Researcher: The target is a pectinesterase inhibitor domain-containing protein from Cuscuta sect. Cleistogrammica.

Target sequence: MKSSAFSIHVFHLLVAGALFISPSAADVPLSPAPSPCLAATENNDTAEFIRTSCQSTLYPEICYHSLVAYAGSVQRDHAKLALAAIGVSLRGATQAAAHVKSLSASSQAATSAAAALRDCFSALRDTVDQMRDSLAQMRQLGGDTEALRFQISNVQTWMSAAETNEDTCLDGFESVADGPLKTDVCDRVGKVVRLTSNALALVNYFAN

Starting minibinder: RRRRRRSSSEISEELDEIADKAFEAFLSNDNSSSFSEFDEVFDLIEELINADDGDDDDFDEDEPLSKLKSALSELESS

Predicted complex (target, then binder):
Amino acid sequence: MKSSAFSIHVFHLLVAGALFISPSAADVPLSPAPSPCLAATENNDTAEFIRTSCQSTLYPEICYHSLVAYAGSVQRDHAKLALAAIGVSLRGATQAAAHVKSLSASSQAATSAAAALRDCFSALRDTVDQMRDSLAQMRQLGGDTEALRFQISNVQTWMSAAETNEDTCLDGFESVADGPLKTDVCDRVGKVVRLTSNALALVNYFAN
Amino acid sequence: RRRRRRSSSEISEELDEIADKAFEAFLSNDNSSSFSEFDEVFDLIEELINADDGDDDDFDEDEPLSKLKSALSELESS
């Protein structure tokens, strides 16, 4: 059974209650008295946890900037950090899929680009499905060591497959003439590749 | 009458915000039933993405967006 539920609600209260109501704005920026006016102090310690964990990824700056907003929710929990990273990659993949669909639909894209857009959308839908499966598994980690190893292996497999689908989308644009549409899609999907790579690295770090 | 203000990219931005809120609610709520509610939000996002065909300029996104926002609200309250 996961015990993370109580951690989440505690951090939610600290972020919502202490930082924005503080009358500390009135007088003196107190040096680090850590408790009621410094819920951000917990976030700062958690921000360091995120920064340190992100050193294990290929894109540490992207890793940190994409995850630091969730510091209150993840605390110093490696499993929650990996779960947050998968969620960030899912948001990116969903946004990329929607954008590719809009490009395919909103214009008479050149015939050479139309097939690449259609194939890319299909690949990104598979990416989204695999990331959703990964989140479901990360939420239901449990049982003995052997069960946990299998569950984490499923996540590693699905996230690796998601990255492969993203690469398949990018590969489909190699034959498309250079231009603003190709640049736009490749930049957006490339960002998703980096988020996916970072999420997989954090799952691997958690597993070890 | 001037309801034709949303392009596919504007729909994408709104879907991104909804997905972010859904994930924040899901991460904040650690009971197992919240995953099925989270998963439903993403089913509706996929339905909206698939229904948004650029050849259909009179696609009315208001009803599916209303369903999606209701699902998000339900997730946030669980």

Modeller: Nothing here is measured; all structures and effects on binding are computed predictions.

Researcher: The first design changes the binder's D to W at position 20, L to E at 27, I to Y at 49 and D to H at 52. On the target, D20 pairs with R91, L27 rests against Y70 and A84, I49 meets A98, K101 and F121, and D52 grazes K101 and A105. What happens to binding?

Modeller: Predicted binding decreases, and no reliable complex emerges. Losing a salt bridge or putting charge on a hydrophobic patch could be responsible, but the changes can't be separated.

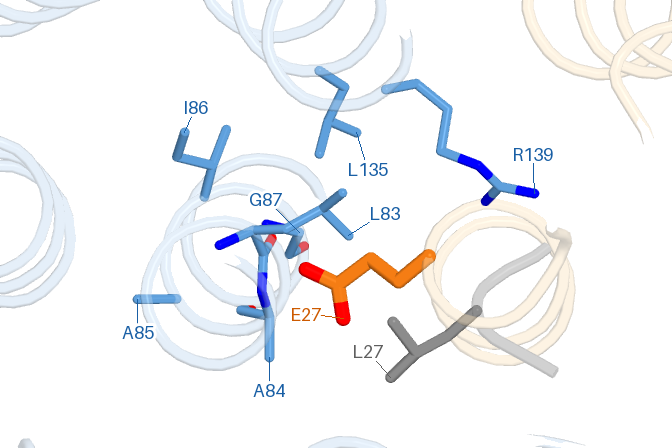
L to E at position 27, overlaid on the parent's pose near target L83, A84 and R139, with old side chains gray, new ones orange and target residues blue. These views use one predicted model apiece and draw its polar contacts as dashes; the text follows the consensus of the predictions, so the two can differ.

Researcher: In the binder's second helix, D43 forms a salt bridge with target R132. Does D to P at position 43 retain less affinity than the parent?

Modeller: Yes, it is predicted to retain less, and its placement is uncertain. Proline removes the charge and probably disrupts the helix.

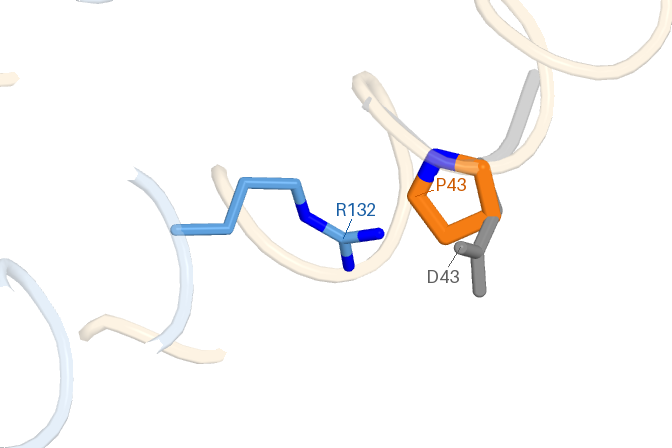
D to P at position 43, beside target R132.

Researcher: F26, in the first helix, lies against target R139, with a backbone hydrogen bond to it. Does F to L at position 26 improve binding?

Modeller: Yes, predicted binding goes up, making this the new parent. Leucine keeps those interactions and also reaches target L135. The smaller, branched side chain may fit this spot better than a ring.

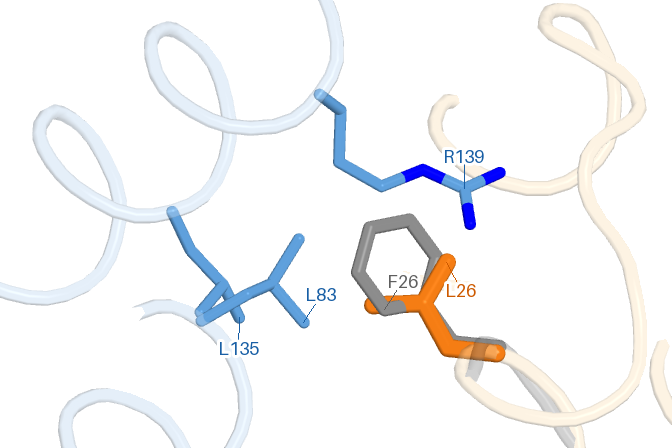
F to L at position 26, with target L83, L135 and R139.

Researcher: Nearby, F23 covers target Y70, L83, A84 and G87. With F to E at position 23, is there a gain, a loss or no real change?

Modeller: A large predicted loss, with no dependable pose. The small alanine and glycine leave room for a ring, whereas glutamate would probably bury an unpaired charge there.

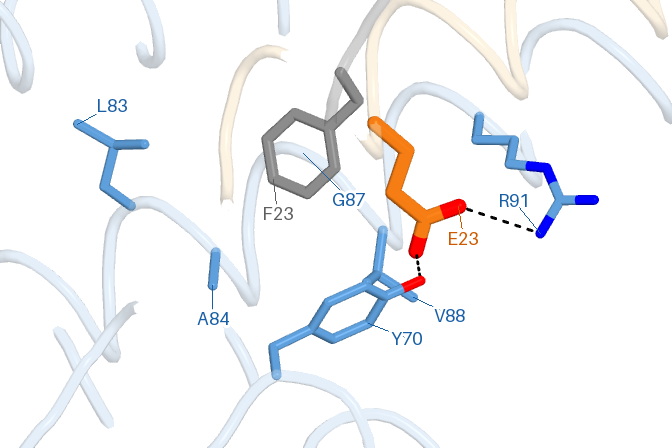
F to E at position 23, with target Y70, L83, A84 and G87.

Researcher: D16, in the first helix, makes a salt bridge with target R91 and touches Q95. Would D to Y at position 16 make the binder better?

Modeller: Probably not; the prediction looks worse. Tyrosine still touches Q95 and hydrogen-bonds to target R188, but the salt bridge goes, as does binder N50's backbone hydrogen bond to target K101. The new bond apparently doesn't compensate.

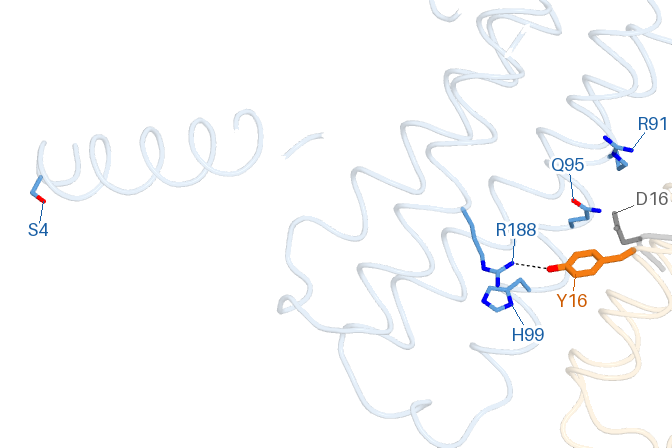
D to Y at position 16, with target R91, Q95 and R188.

Researcher: In the parent, N50 of the second helix has that bond to K101 and a hydrogen bond to target R125. Does N to D at position 50 cost us anything?

Modeller: No, it gains predicted binding and becomes the parent. Aspartate keeps the K101 bond and forms a salt bridge with R125, which binder E46 now pairs with too. A negative charge in nearly the same shape seems to suit this basic patch.

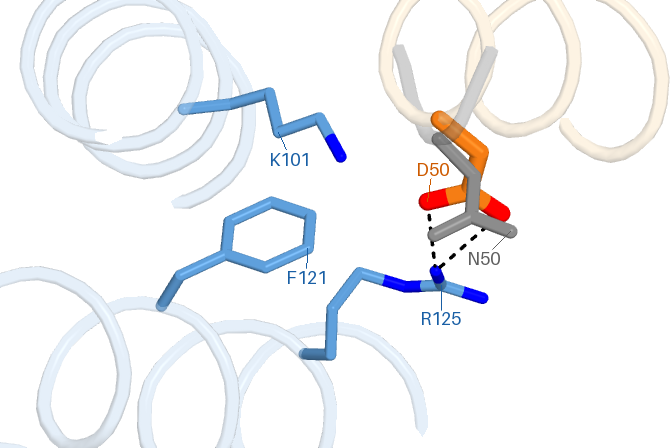
N to D at position 50, with target K101, F121 and R125.

Researcher: Next is L to M at position 27, in the first helix, where leucine currently leans on target Y70. What happens to binding?

Modeller: Predicted binding decreases sharply. Methionine keeps Y70 and adds target S73 and A84, with a backbone hydrogen bond to S73. Binder S12 and I49 gain contacts too, but L26 and S34 lose their hydrogen bonds to target R139. That loss may matter more than methionine's local fit.

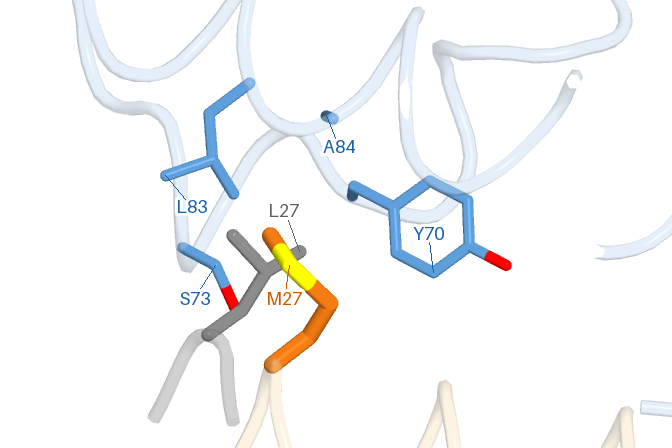
L to M at position 27, with target Y70, S73, L83 and A84.

Researcher: I45, in the second helix, only brushes target T94. Does I to V at position 45 retain less affinity?

Modeller: Yes, far less in the prediction. Valine brushes T94 just as lightly, so the contacts don't explain it. Isoleucine might support the binder's own fold.

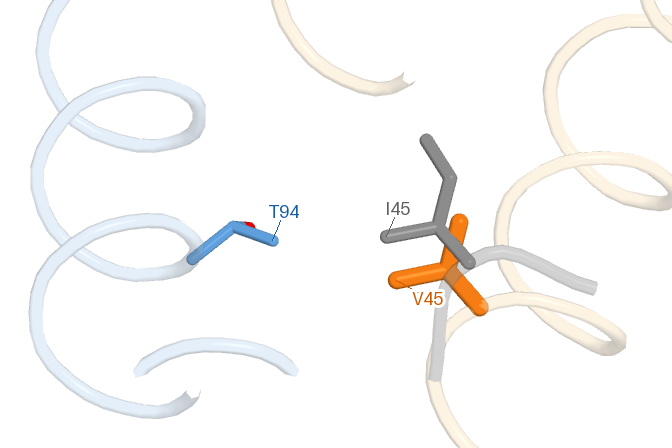
I to V at position 45, beside target T94.

Researcher: Back to the leucine against target Y70: does L to R at position 27 make the binder bind better?

Modeller: No, it is predicted to bind much worse, without a convincing pose. A long, charged side chain plausibly suits this largely hydrophobic patch poorly.

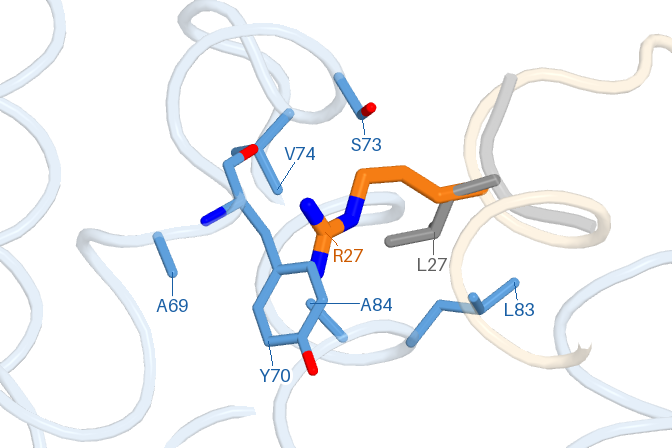
L to R at position 27, overlaid on the parent's pose near target Y70, S73 and A84.

Researcher: Say we combine F to M at position 23, L to Y at 27, N to Q at 29 and E to D at 46. F23 and L27 share target Y70, with F23 also on A84 and G87. Loop residue N29 has a backbone hydrogen bond to target R139, and E46 pairs with R125 and R132. Gain, loss or no real change?

Modeller: A large predicted loss, and the complex can't be placed reliably. Reshaped hydrophobic packing or a shorter reach to the arginines could contribute, but no change can be singled out.

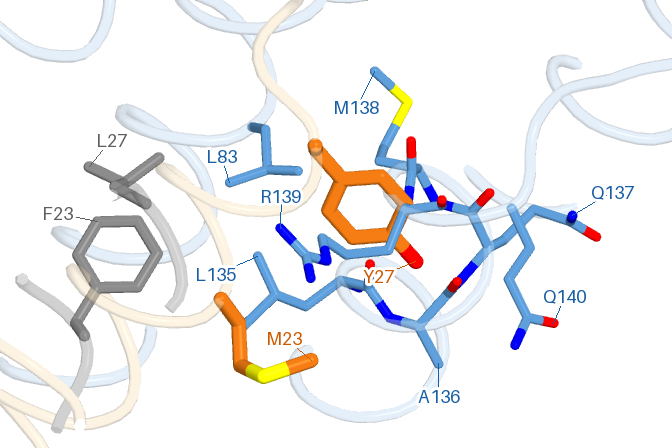
F to M at position 23 and L to Y at 27, overlaid on the parent's pose near target L83, L135 and R139.

Researcher: D53, in the loop after the second helix, hardly reaches target A105. Would D to N at position 53 make the binder better?

Modeller: Probably, yes; the prediction improves, and this becomes the parent. Asparagine is equally marginal against A105, so the contacts offer no explanation. Removing a charge from an acidic stretch might help.

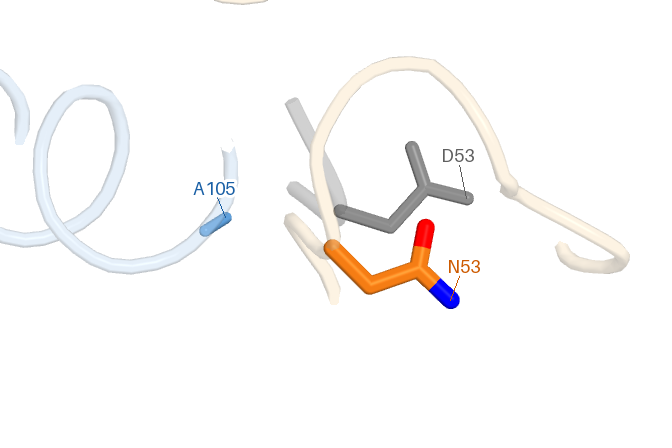
D to N at position 53, beside target A105.

Researcher: Now take S to I at position 12, L to M at 27, F to M at 35 and E to L at 46. On the target, S12 skims A98 and H99, L27 touches Y70 and S73, and F35 lies on L135, A136 and R139. E46 pairs with R125 and R132 but sits near the negative D129. Does this cost us anything?

Modeller: No, it gains predicted binding and is carried forward. I12 settles against A98, M27 adds L83 and A84, and M35 keeps the ring's partners. L46 gives up the salt bridges but lies along R125, V128 and R132. Binder D52 gains target S102, while D20 loses a hydrogen bond to Y70.

Broader hydrophobic contact and less repulsion from D129 may help, though no change earns the credit alone. M27 fared badly by itself in an earlier parent, so its effect seems to depend on context.

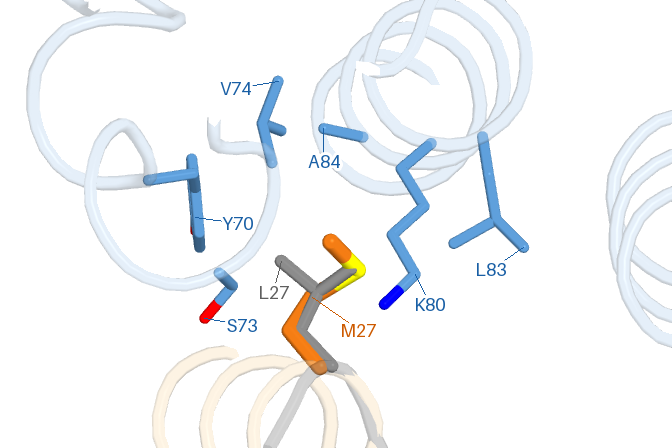
L to M at position 27, with target Y70, S73, L83 and A84.

Researcher: With loop residue D52 now against target S102, what happens with D to Q at position 52?

Modeller: Predicted binding stays put, and the parent stays too. Glutamine hydrogen-bonds to the backbone of target A98 instead, apparently an even trade.

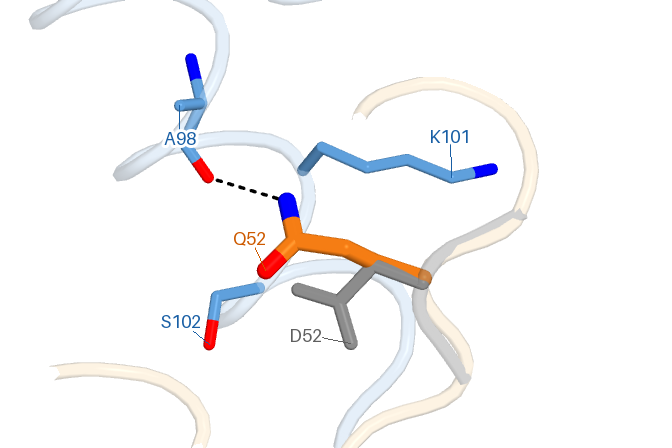
D to Q at position 52, with target A98, K101 and S102.

Researcher: The binder's R1 has no lasting contact with the target. Does R to M at position 1 retain less affinity?

Modeller: No, it is predicted to retain about the same, so the parent is kept. Methionine makes no lasting contact either, which likely explains the indifference.

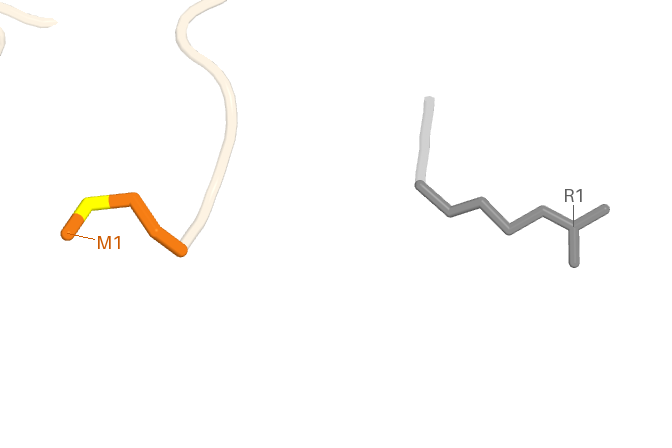
R to M at position 1, with the parent overlaid on the new pose and no target residue close enough to draw.

Researcher: Loop residue G54 just grazes target S102 and A105. Does G to L at position 54 improve binding?

Modeller: No, it is predicted to bind worse. Leucine reaches target A98 and S102, and binder D55 hydrogen-bonds to S102, but D52 loses its contact there. The loop may need glycine's flexibility more than extra bulk.

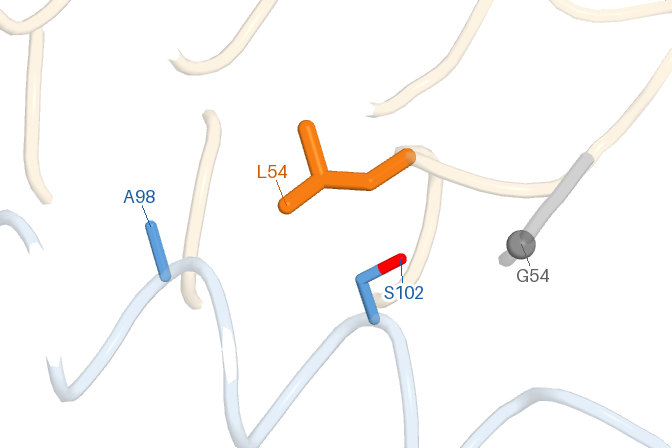
G to L at position 54, with the parent overlaid on the new pose beside target A98 and S102.

Researcher: Which design is best overall?

Modeller: The current parent, which carries I12, L26, M27, M35, L46, D50 and N53. It has a confidently modelled interface and is predicted to bind far better than the start.

Its sequence: RRRRRRSSSEIIEELDEIADKAFEALMSNDNSSSMSEFDEVFDLILELIDADNGDDDDFDEDEPLSKLKSALSELESS

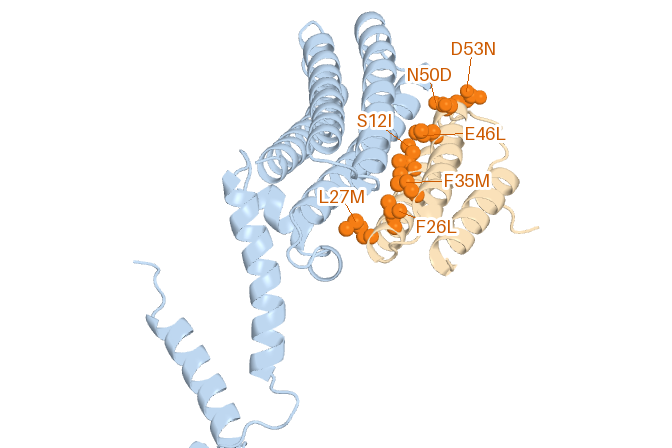
The final complex, with the target pale blue, the binder pale orange and side chains that differ from the start as orange spheres.

Researcher: What does this target want from a binder?

Modeller: The predictions favor two helices with hydrophobic contacts bordered by acids. Binder F23 covers target Y70, A84 and G87, while L26, M35, F38 and F42 span L90, T94, L135 and R139. I12 and I49 meet A98. M27 and L46 are supported only as part of a combination.

Among the binder's acids, D16 and D20 pair with target R91, D39 and D43 with R132, D50 with R125, and D30 with K80. Hydrogen bonds from L26, N29, N31 and S34 hold target R139 and look worth preserving.

The predictions also favor keeping I45 and having asparagine at 53, for unclear reasons. They argue against charge at 23 or 27, tyrosine at 16, proline at 43 and leucine at 54, even where a change adds contacts.